# Side-chain replacements in a minibinder against a type VI secretion system Vgr family protein

The target was a type VI secretion system Vgr family protein from Enterobacteriaceae, possibly a single domain of it.

Target sequence: MSTGLRFTLEVDGLPPDAFAVVSFHLTQSLSSLFSLDLSLVSQQFLSLEFAQVLDKMAYLTVWQGDDVQRRVKGVVTWFELGENDKNQILYSMMRCTGNS

Starting binder, the first template: GPRIPYAFAKSDGDGLYQEFVRDENGNAKLSIYLVKNGRIRTASRFISKDELDEMTYEEFENIQAELLEKIQ

Backbone model:
Amino acid sequence: MSTGLRFTLEVDGLPPDAFAVVSFHLTQSLSSLFSLDLSLVSQQFLSLEFAQVLDKMAYLTVWQGDDVQRRVKGVVTWFELGENDKNQILYSMMRCTGNS
Amino acid sequence: GPRIPYAFAKSDGDGLYQEFVRDENGNAKLSIYLVKNGRIRTASRFISKDELDEMTYEEFENIQAELLEKIQ
Repeated sequence: MSTGLRFTLEVDGLPPDAFAVVSFHLTQSLSSLFSLDLSLVSQQFLSLEFAQVLDKMAYLTVWQGDDVQRRVKGVVTWFELGENDKNQILYSMMRCTGNS
Repeated sequence: GPRIPYAFAKSDGDGLYQEFVRDENGNAKLSIYLVKNGRIRTASRFISKDELDEMTYEEFENIQAELLEKIQ
């Protein structure tokens, strides 16, 4: 069984698997402020709109196997829809910010 | 020329920062940065996809501690 680390992103009001994390930059200061920038993919058929994502709570979860190890939550303050590829994958970028 | 890492370019000034980047191939880089007076000191660890697939969270936390020690 896999025991390695996995990373998922969930957004309130969307299916838990609406996004897959391509890459992310989690920046934390010693003052406990943080910024999370993500590159994401989703299926084009979800027909995502800005209002479904902006200002929603989002959660980056660190898993070890099926066990949650850490969860970082923030508000989506930036969302940009990008290109489709030939496999109907929609690329996007997102920023979440939080105070702890 | 060299560029400040994406996440770091979004920080608001001097301080100690932690950055974790996972790329599209599943490979990652964990970095600790000290930003002071326009200078950046850094310690980083590359973590391959194969390592992440086998890494426990405790091992991940140990890497964080090692990097923090290196820049202090």

All structures and effects on binding were computed by a predictive model, and none was measured.

## 1. Positions 6 and 55

Histidine in place of Tyr6 and isoleucine in place of Met55 gave predicted binding on par with the template's. Both positions lay in binder loops. His6 lost the tyrosine's packing against target His25, while Ile55 preserved the hydrophobic contact with target Leu5. The template was kept.

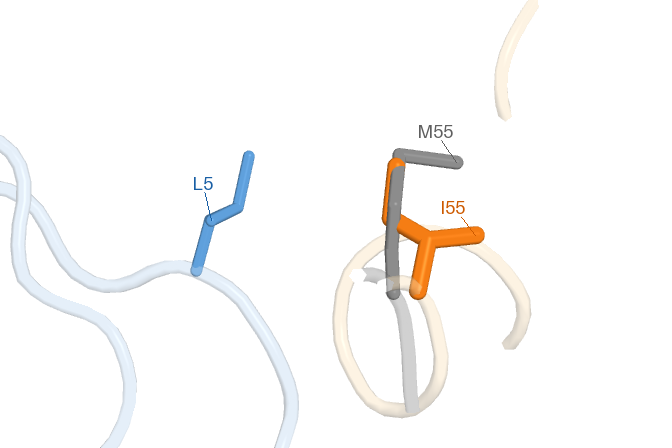
Isoleucine in place of Met55 near target Leu5, with the old side chain gray, the new one orange and target residues blue. The close-ups each come from a single predicted structure, whose polar contacts are dashed; the text goes by what most predictions agree on, which may be fewer bonds.

## 2. Positions 10, 17 and 23

By the model's reckoning, the candidate with tyrosine in place of Lys10, phenylalanine in place of Tyr17 and glycine in place of Asp23 bound far more weakly. It could not be placed reliably, so the cause remained unclear. In the template, binder Lys10 lay near the like-charged target Arg95, Tyr17 rested on target Thr27 and Ser29, and Asp23 grazed target Val22 and Ser23.

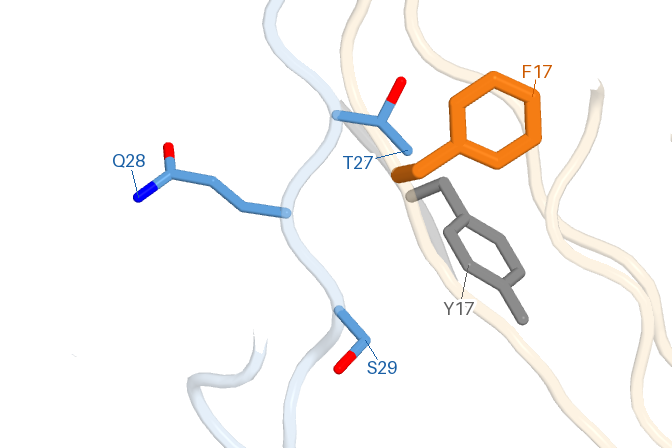
Phenylalanine in place of Tyr17, overlaid on the earlier pose beside target Thr27, Gln28 and Ser29.

## 3. Positions 15 and 17

With serine in place of both Gly15 and Tyr17, the complex showed improved predicted binding, and the candidate became the template. Ser15 brushed target Thr27 and Gln28, where glycine had made no lasting contact. Ser17 gave up the tyrosine's contact with target Ser29, packed against target His25 and Thr27, and hydrogen-bonded to the latter.

The binder's first strand also slid by two residues. Its Leu16, Gln18 and Phe20 now paired backbone to backbone with target Gln28, Leu26 and Phe24, respectively, and Leu16 left target Leu30. A small hydroxyl-bearing side chain may have suited this register, although neither serine was tested alone.

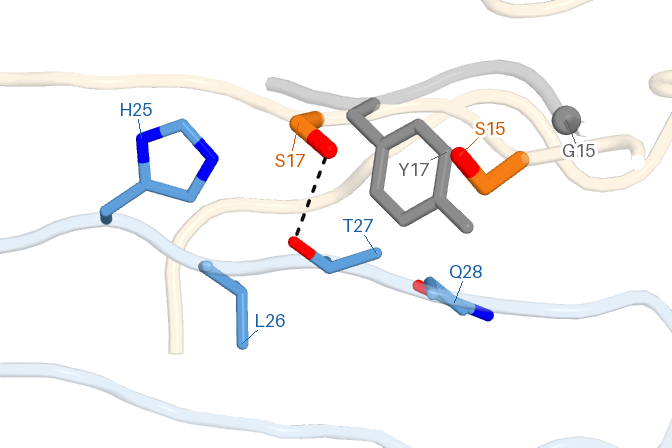
Serines in place of Gly15 and Tyr17 near target His25 to Gln28, with the old binder overlaid on the new pose.

## 4. Positions 18 and 19

Leucine in place of Gln18 and phenylalanine in place of Glu19 left the modelled hold on the target about as it was. Leu18 kept its backbone bond and added packing against target Phe24, while Phe19 took over the contact with target His25. Binder Ser17 and Tyr33 lost that histidine, perhaps offsetting the gain. Neither replacement was adopted here.

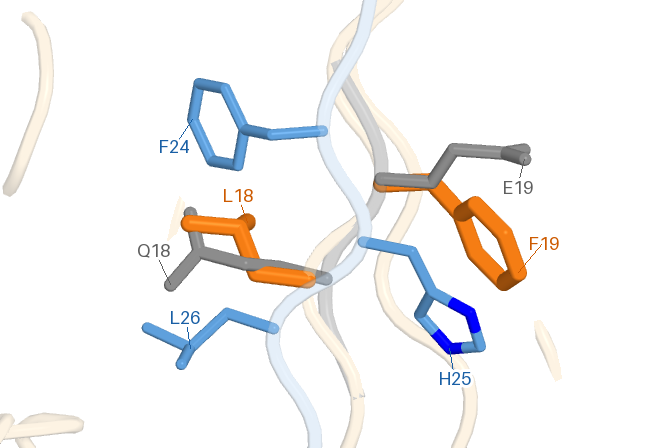
Leucine in place of Gln18 and phenylalanine in place of Glu19, with target Phe24, His25 and Leu26.

## 5. Positions 4, 15 and 19

Aspartate in place of Ile4, asparagine in place of Ser15 and proline in place of Glu19 gave far weaker predicted binding, with no dependable arrangement of the complex. Ile4 and Ser15 had only skimmed the target around Gln28, whereas Glu19 had rested on target His25. Proline lacks a backbone amide hydrogen and may have distorted the pairing strand, but its effect was not isolated.

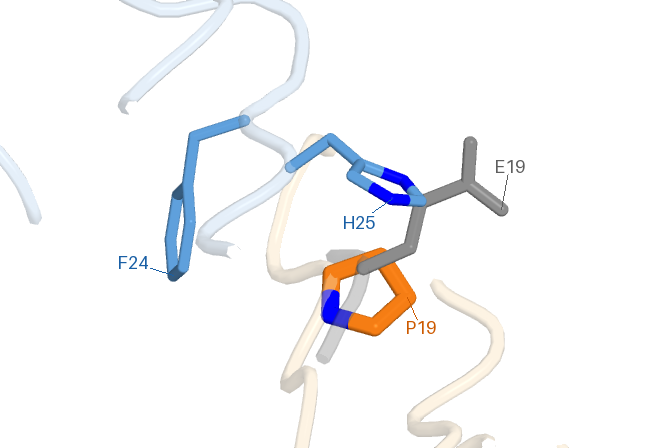
Proline in place of Glu19, overlaid on the earlier pose beside target Phe24 and His25.

## 6. Positions 19, 33 and 52

The model judged the candidate with lysine in place of Glu19, glutamine in place of Tyr33 and proline in place of Leu52 a weaker binder. The pose shifted, and Lys19 stayed against target His25 while binder Gln33 and Ser17 did not. Pro52, in the first helix, lost the backbone hydrogen bond to target Leu5, plausibly loosening that anchor.

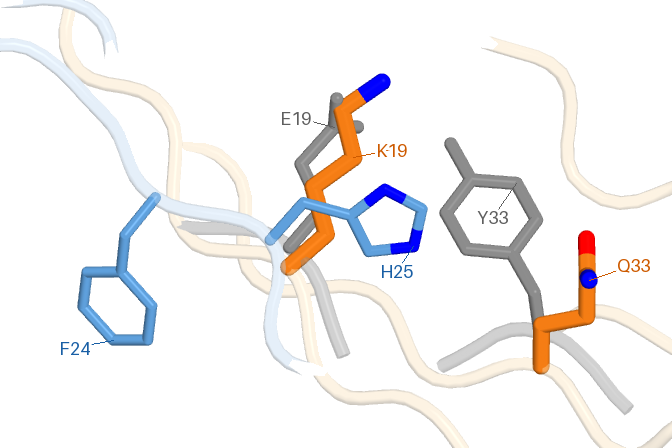
Lysine in place of Glu19 and glutamine in place of Tyr33, with target Phe24 and His25.

## 7. Positions 2, 10 and 55

With serine in place of Pro2, phenylalanine in place of Lys10 and tyrosine in place of Met55, predicted binding was severely impaired. These loop residues had respectively grazed target Leu26, Arg70 and Val72, packed against target Leu30, and covered target Leu5. The model found no convincing placement, leaving the responsible change unidentified.

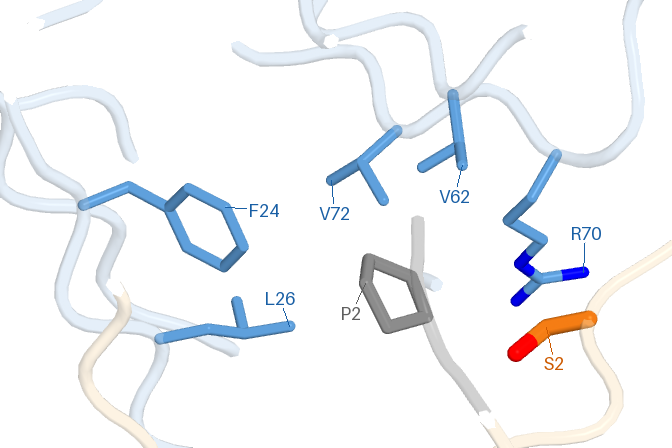
Serine in place of Pro2, overlaid on the earlier pose near target Leu26, Arg70 and Val72.

## 8. Positions 55 and 56

Leucine in place of Met55 and isoleucine in place of Thr56 left the computed hold far looser and the binder's position uncertain. Met55 had contacted target Leu5, and Thr56 target Gln64. Since isoleucine had been tolerated at position 55 in the starting binder, losing the polar threonine was a possible, unproven cause.

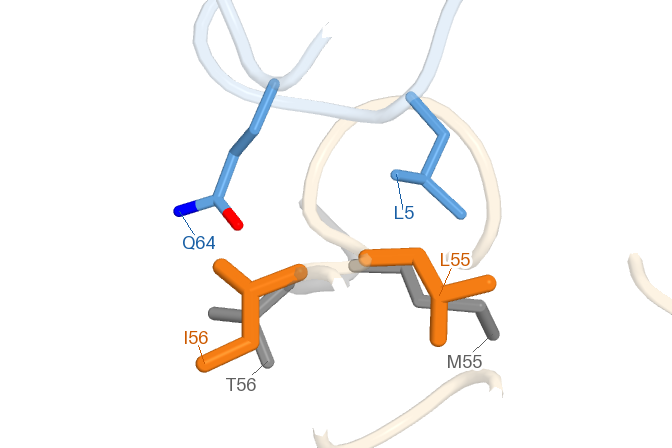
Leucine in place of Met55 and isoleucine in place of Thr56, overlaid on the earlier pose near target Leu5 and Gln64.

## 9. Positions 1, 2 and 21

Phenylalanine in place of Gly1 and tyrosine in place of both Pro2 and Val21 gave predicted binding comparable to the template's. Unlike glycine, Phe1 packed against target Phe24, Leu26, Leu60, Val62, Arg70 and Val72. Tyr2 grazed target Gln28, Tyr21 stayed on target Ser23, and binder Ala9 reached target Leu30. The contacts did not explain the lack of gain, and the template stood.

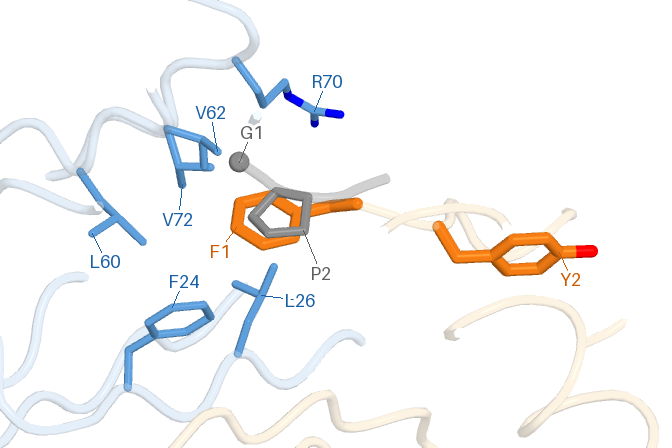
Phenylalanine in place of Gly1 and tyrosine in place of Pro2 near target Phe24, Leu26 and Val62, with the old binder overlaid on the new pose.

## 10. Positions 52 and 53

In the model's estimate, tyrosine in place of both Leu52 and Asp53 made a weaker binder. Tyr52 packed against target Leu5 and Phe7 and still bonded to the Leu5 backbone, but the backbone-to-backbone pairing was gone. Tyr53 kept its bond to target Gly4 and added contact with target Ser2. The new packing may not have compensated for the lost pairing.

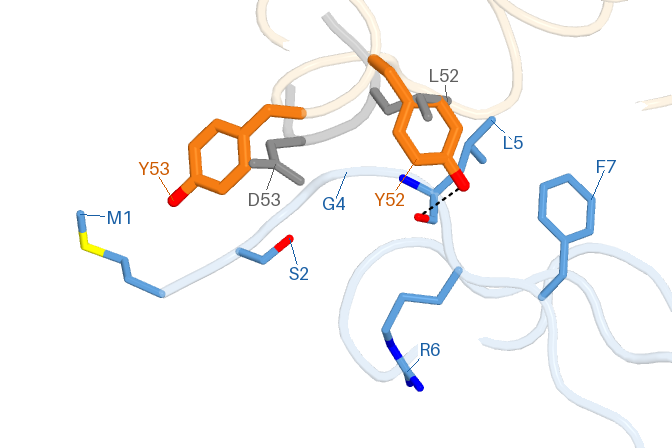
Tyrosines in place of Leu52 and Asp53, with target Ser2, Gly4, Leu5 and Phe7.

## 11. Positions 7, 19 and 57

With proline in place of Ala7 and phenylalanine in place of both Glu19 and Tyr57, modelled binding improved, and the candidate became the template. Pro7 newly brushed target His25. Phe19 spanned target Ser23 and His25, extending the glutamate's contact, while binder Ser17 and Tyr33 left the histidine.

In the second helix, Phe57 retained the tyrosine's packing against target Leu5, Val62, Gln69 and Arg70 and its backbone bond to target Gln64, suggesting that the hydroxyl was dispensable. No single replacement could be credited.

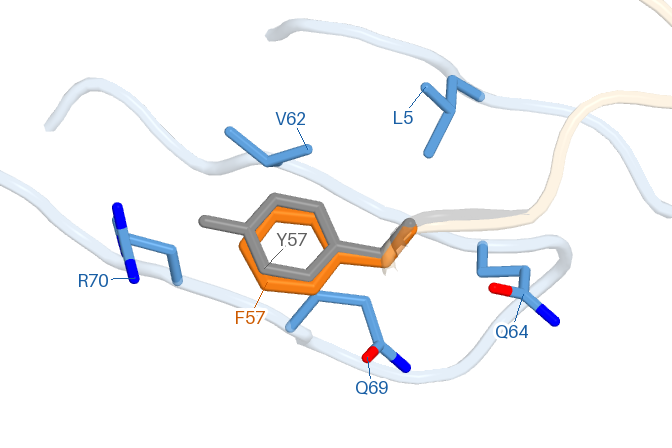
Phenylalanine in place of Tyr57, with target Leu5, Val62, Gln64, Gln69 and Arg70.

## 12. Positions 8 and 15

Tyrosine in place of Phe8 and valine in place of Ser15 left the predicted hold much looser. Tyr8 lost light contacts with target His25 and Thr27, and Val15 still skimmed target Thr27 and Gln28 but no longer Ser29. Such small differences did not account for so large a decline.

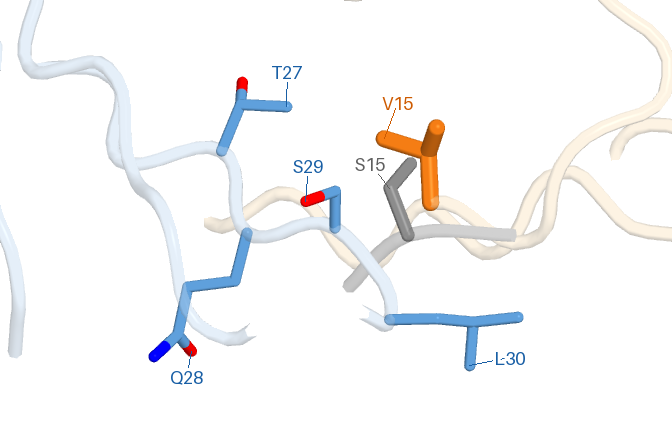
Valine in place of Ser15, with target Thr27 to Leu30.

## 13. Positions 17 and 56

Methionine in place of Ser17 and lysine in place of Thr56 gave far weaker computed binding, without a trustworthy pose. Methionine could not reproduce the serine hydroxyl's hydrogen bonding at target Thr27, and lysine put a long, charged chain where threonine had met target Gln64. Either might have contributed.

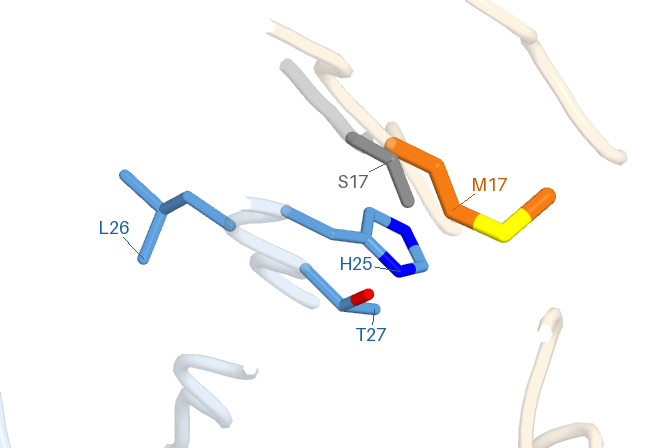
Methionine in place of Ser17, with target His25, Leu26 and Thr27.

## 14. Positions 2 and 60

The model rated the candidate with methionine in place of Pro2 and leucine in place of Phe60 a much weaker binder and could not position it with confidence. Pro2 had rested on target Tyr91, and Phe60, in the second helix, on target Leu5 and Phe7. The smaller leucine may have underfilled that hydrophobic patch.

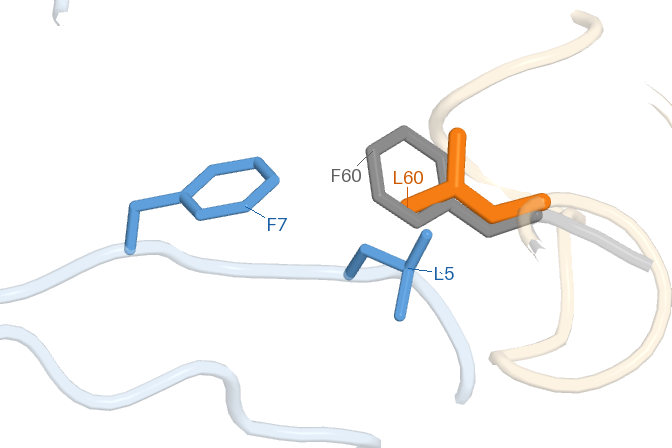
Leucine in place of Phe60, with target Leu5 and Phe7.

## 15. Positions 14 and 20

With glutamine in place of Asp14 and methionine in place of Phe20, predicted binding was impaired. Gln14 stayed on target Leu30, and Met20 kept the contacts with target Phe7 and Phe24. Binder Asp53 gained a hydrogen bond to target Ser2, while binder Leu52 lost packing against target Leu5. A flexible chain may have fitted the target's aromatic pair less well than a ring.

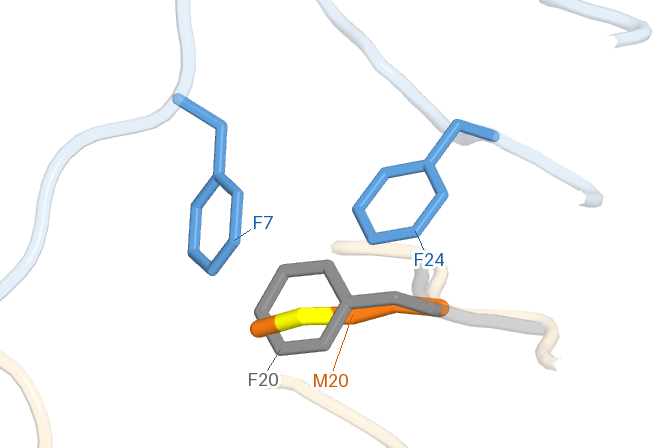
Methionine in place of Phe20, with target Phe7 and Phe24.

## 16. Positions 2, 16 and 53

Methionine in place of Pro2, isoleucine in place of Leu16 and histidine in place of Asp53 loosened the modelled hold. Ile16 and His53 preserved the backbone bonds to target Gln28 and Gly4, and binder Ser17 regained target His25. Met2 lost contact with target Tyr91, a possible cause that could also have affected candidate 14.

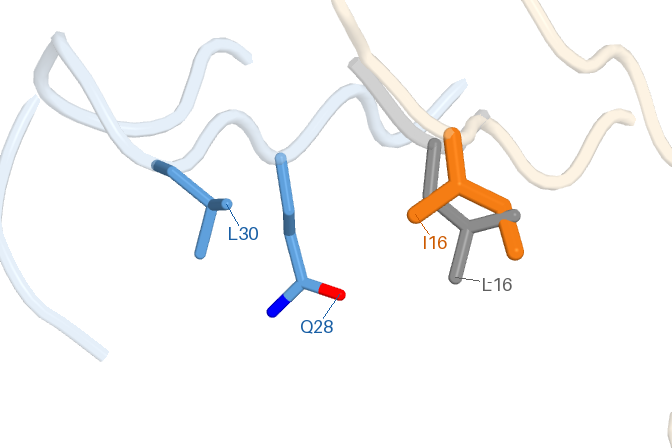
Isoleucine in place of Leu16, with target Gln28 and Leu30.

## 17. Positions 18 and 22

Leucine in place of Gln18 and phenylalanine in place of Arg22 gave stronger predicted binding, and both were carried forward. Their backbone bonds to target Leu26 and Val22 persisted, while Leu18 added packing against target Phe24 and Phe22 against target Phe7. Binder Phe19 also reached target Phe24, although binder Leu52 lost packing against target Leu5. Covering the aromatic patch with nonpolar side chains probably helped, but their separate contributions were unresolved.

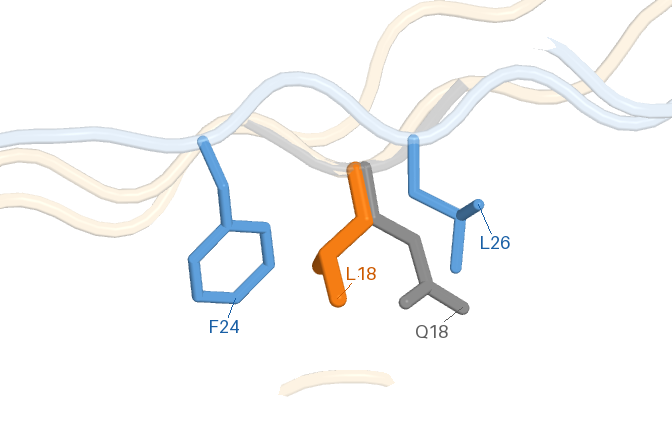
Leucine in place of Gln18, with target Phe24 and Leu26.

## Final design and predicted preferences

Candidate 17 was the best overall, with a confidently modelled interface and far stronger predicted binding than the starting binder. It carried Pro7, Ser15, Ser17, Leu18, Phe19, Phe22 and Phe57.

Final sequence: GPRIPYPFAKSDGDSLSLFFVFDENGNAKLSIYLVKNGRIRTASRFISKDELDEMTFEEFENIQAELLEKIQ

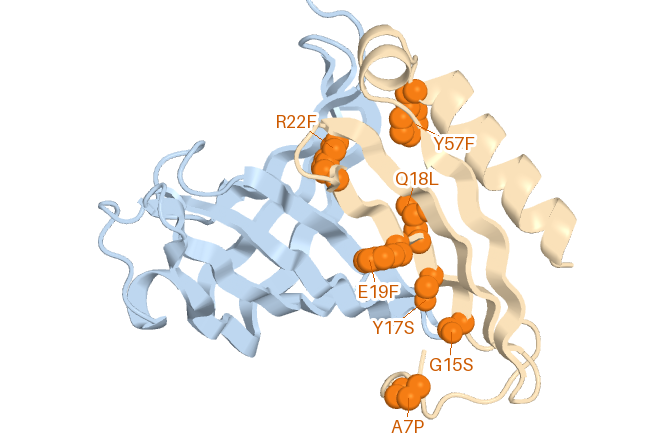
The final complex, with the target pale blue, the binder pale orange and side chains differing from the start as orange spheres.

The predictions favored a binder strand whose positions 16, 18, 20 and 22 paired with the backbone of target Gln28, Leu26, Phe24 and Val22. Hydrophobic Leu18, Phe20 and Phe22 covered target Phe24 and Phe7, aromatic Phe19 lay over target Ser23 and His25, and small, polar Ser17 bonded to target Thr27.

At a second anchor, they favored backbone bonds from binder positions 52 and 53 to target Leu5 and Gly4, with nonpolar Met55 and aromatic rings at 57 and 60 around target Leu5, and threonine at 56 beside target Gln64.

The changes to avoid, each seen only in combination with others, were proline at binder position 19 or 52, tyrosines at 52 and 53, loss of the ring at 20 or 60, and larger side chains in place of Ser15, Ser17 or Thr56.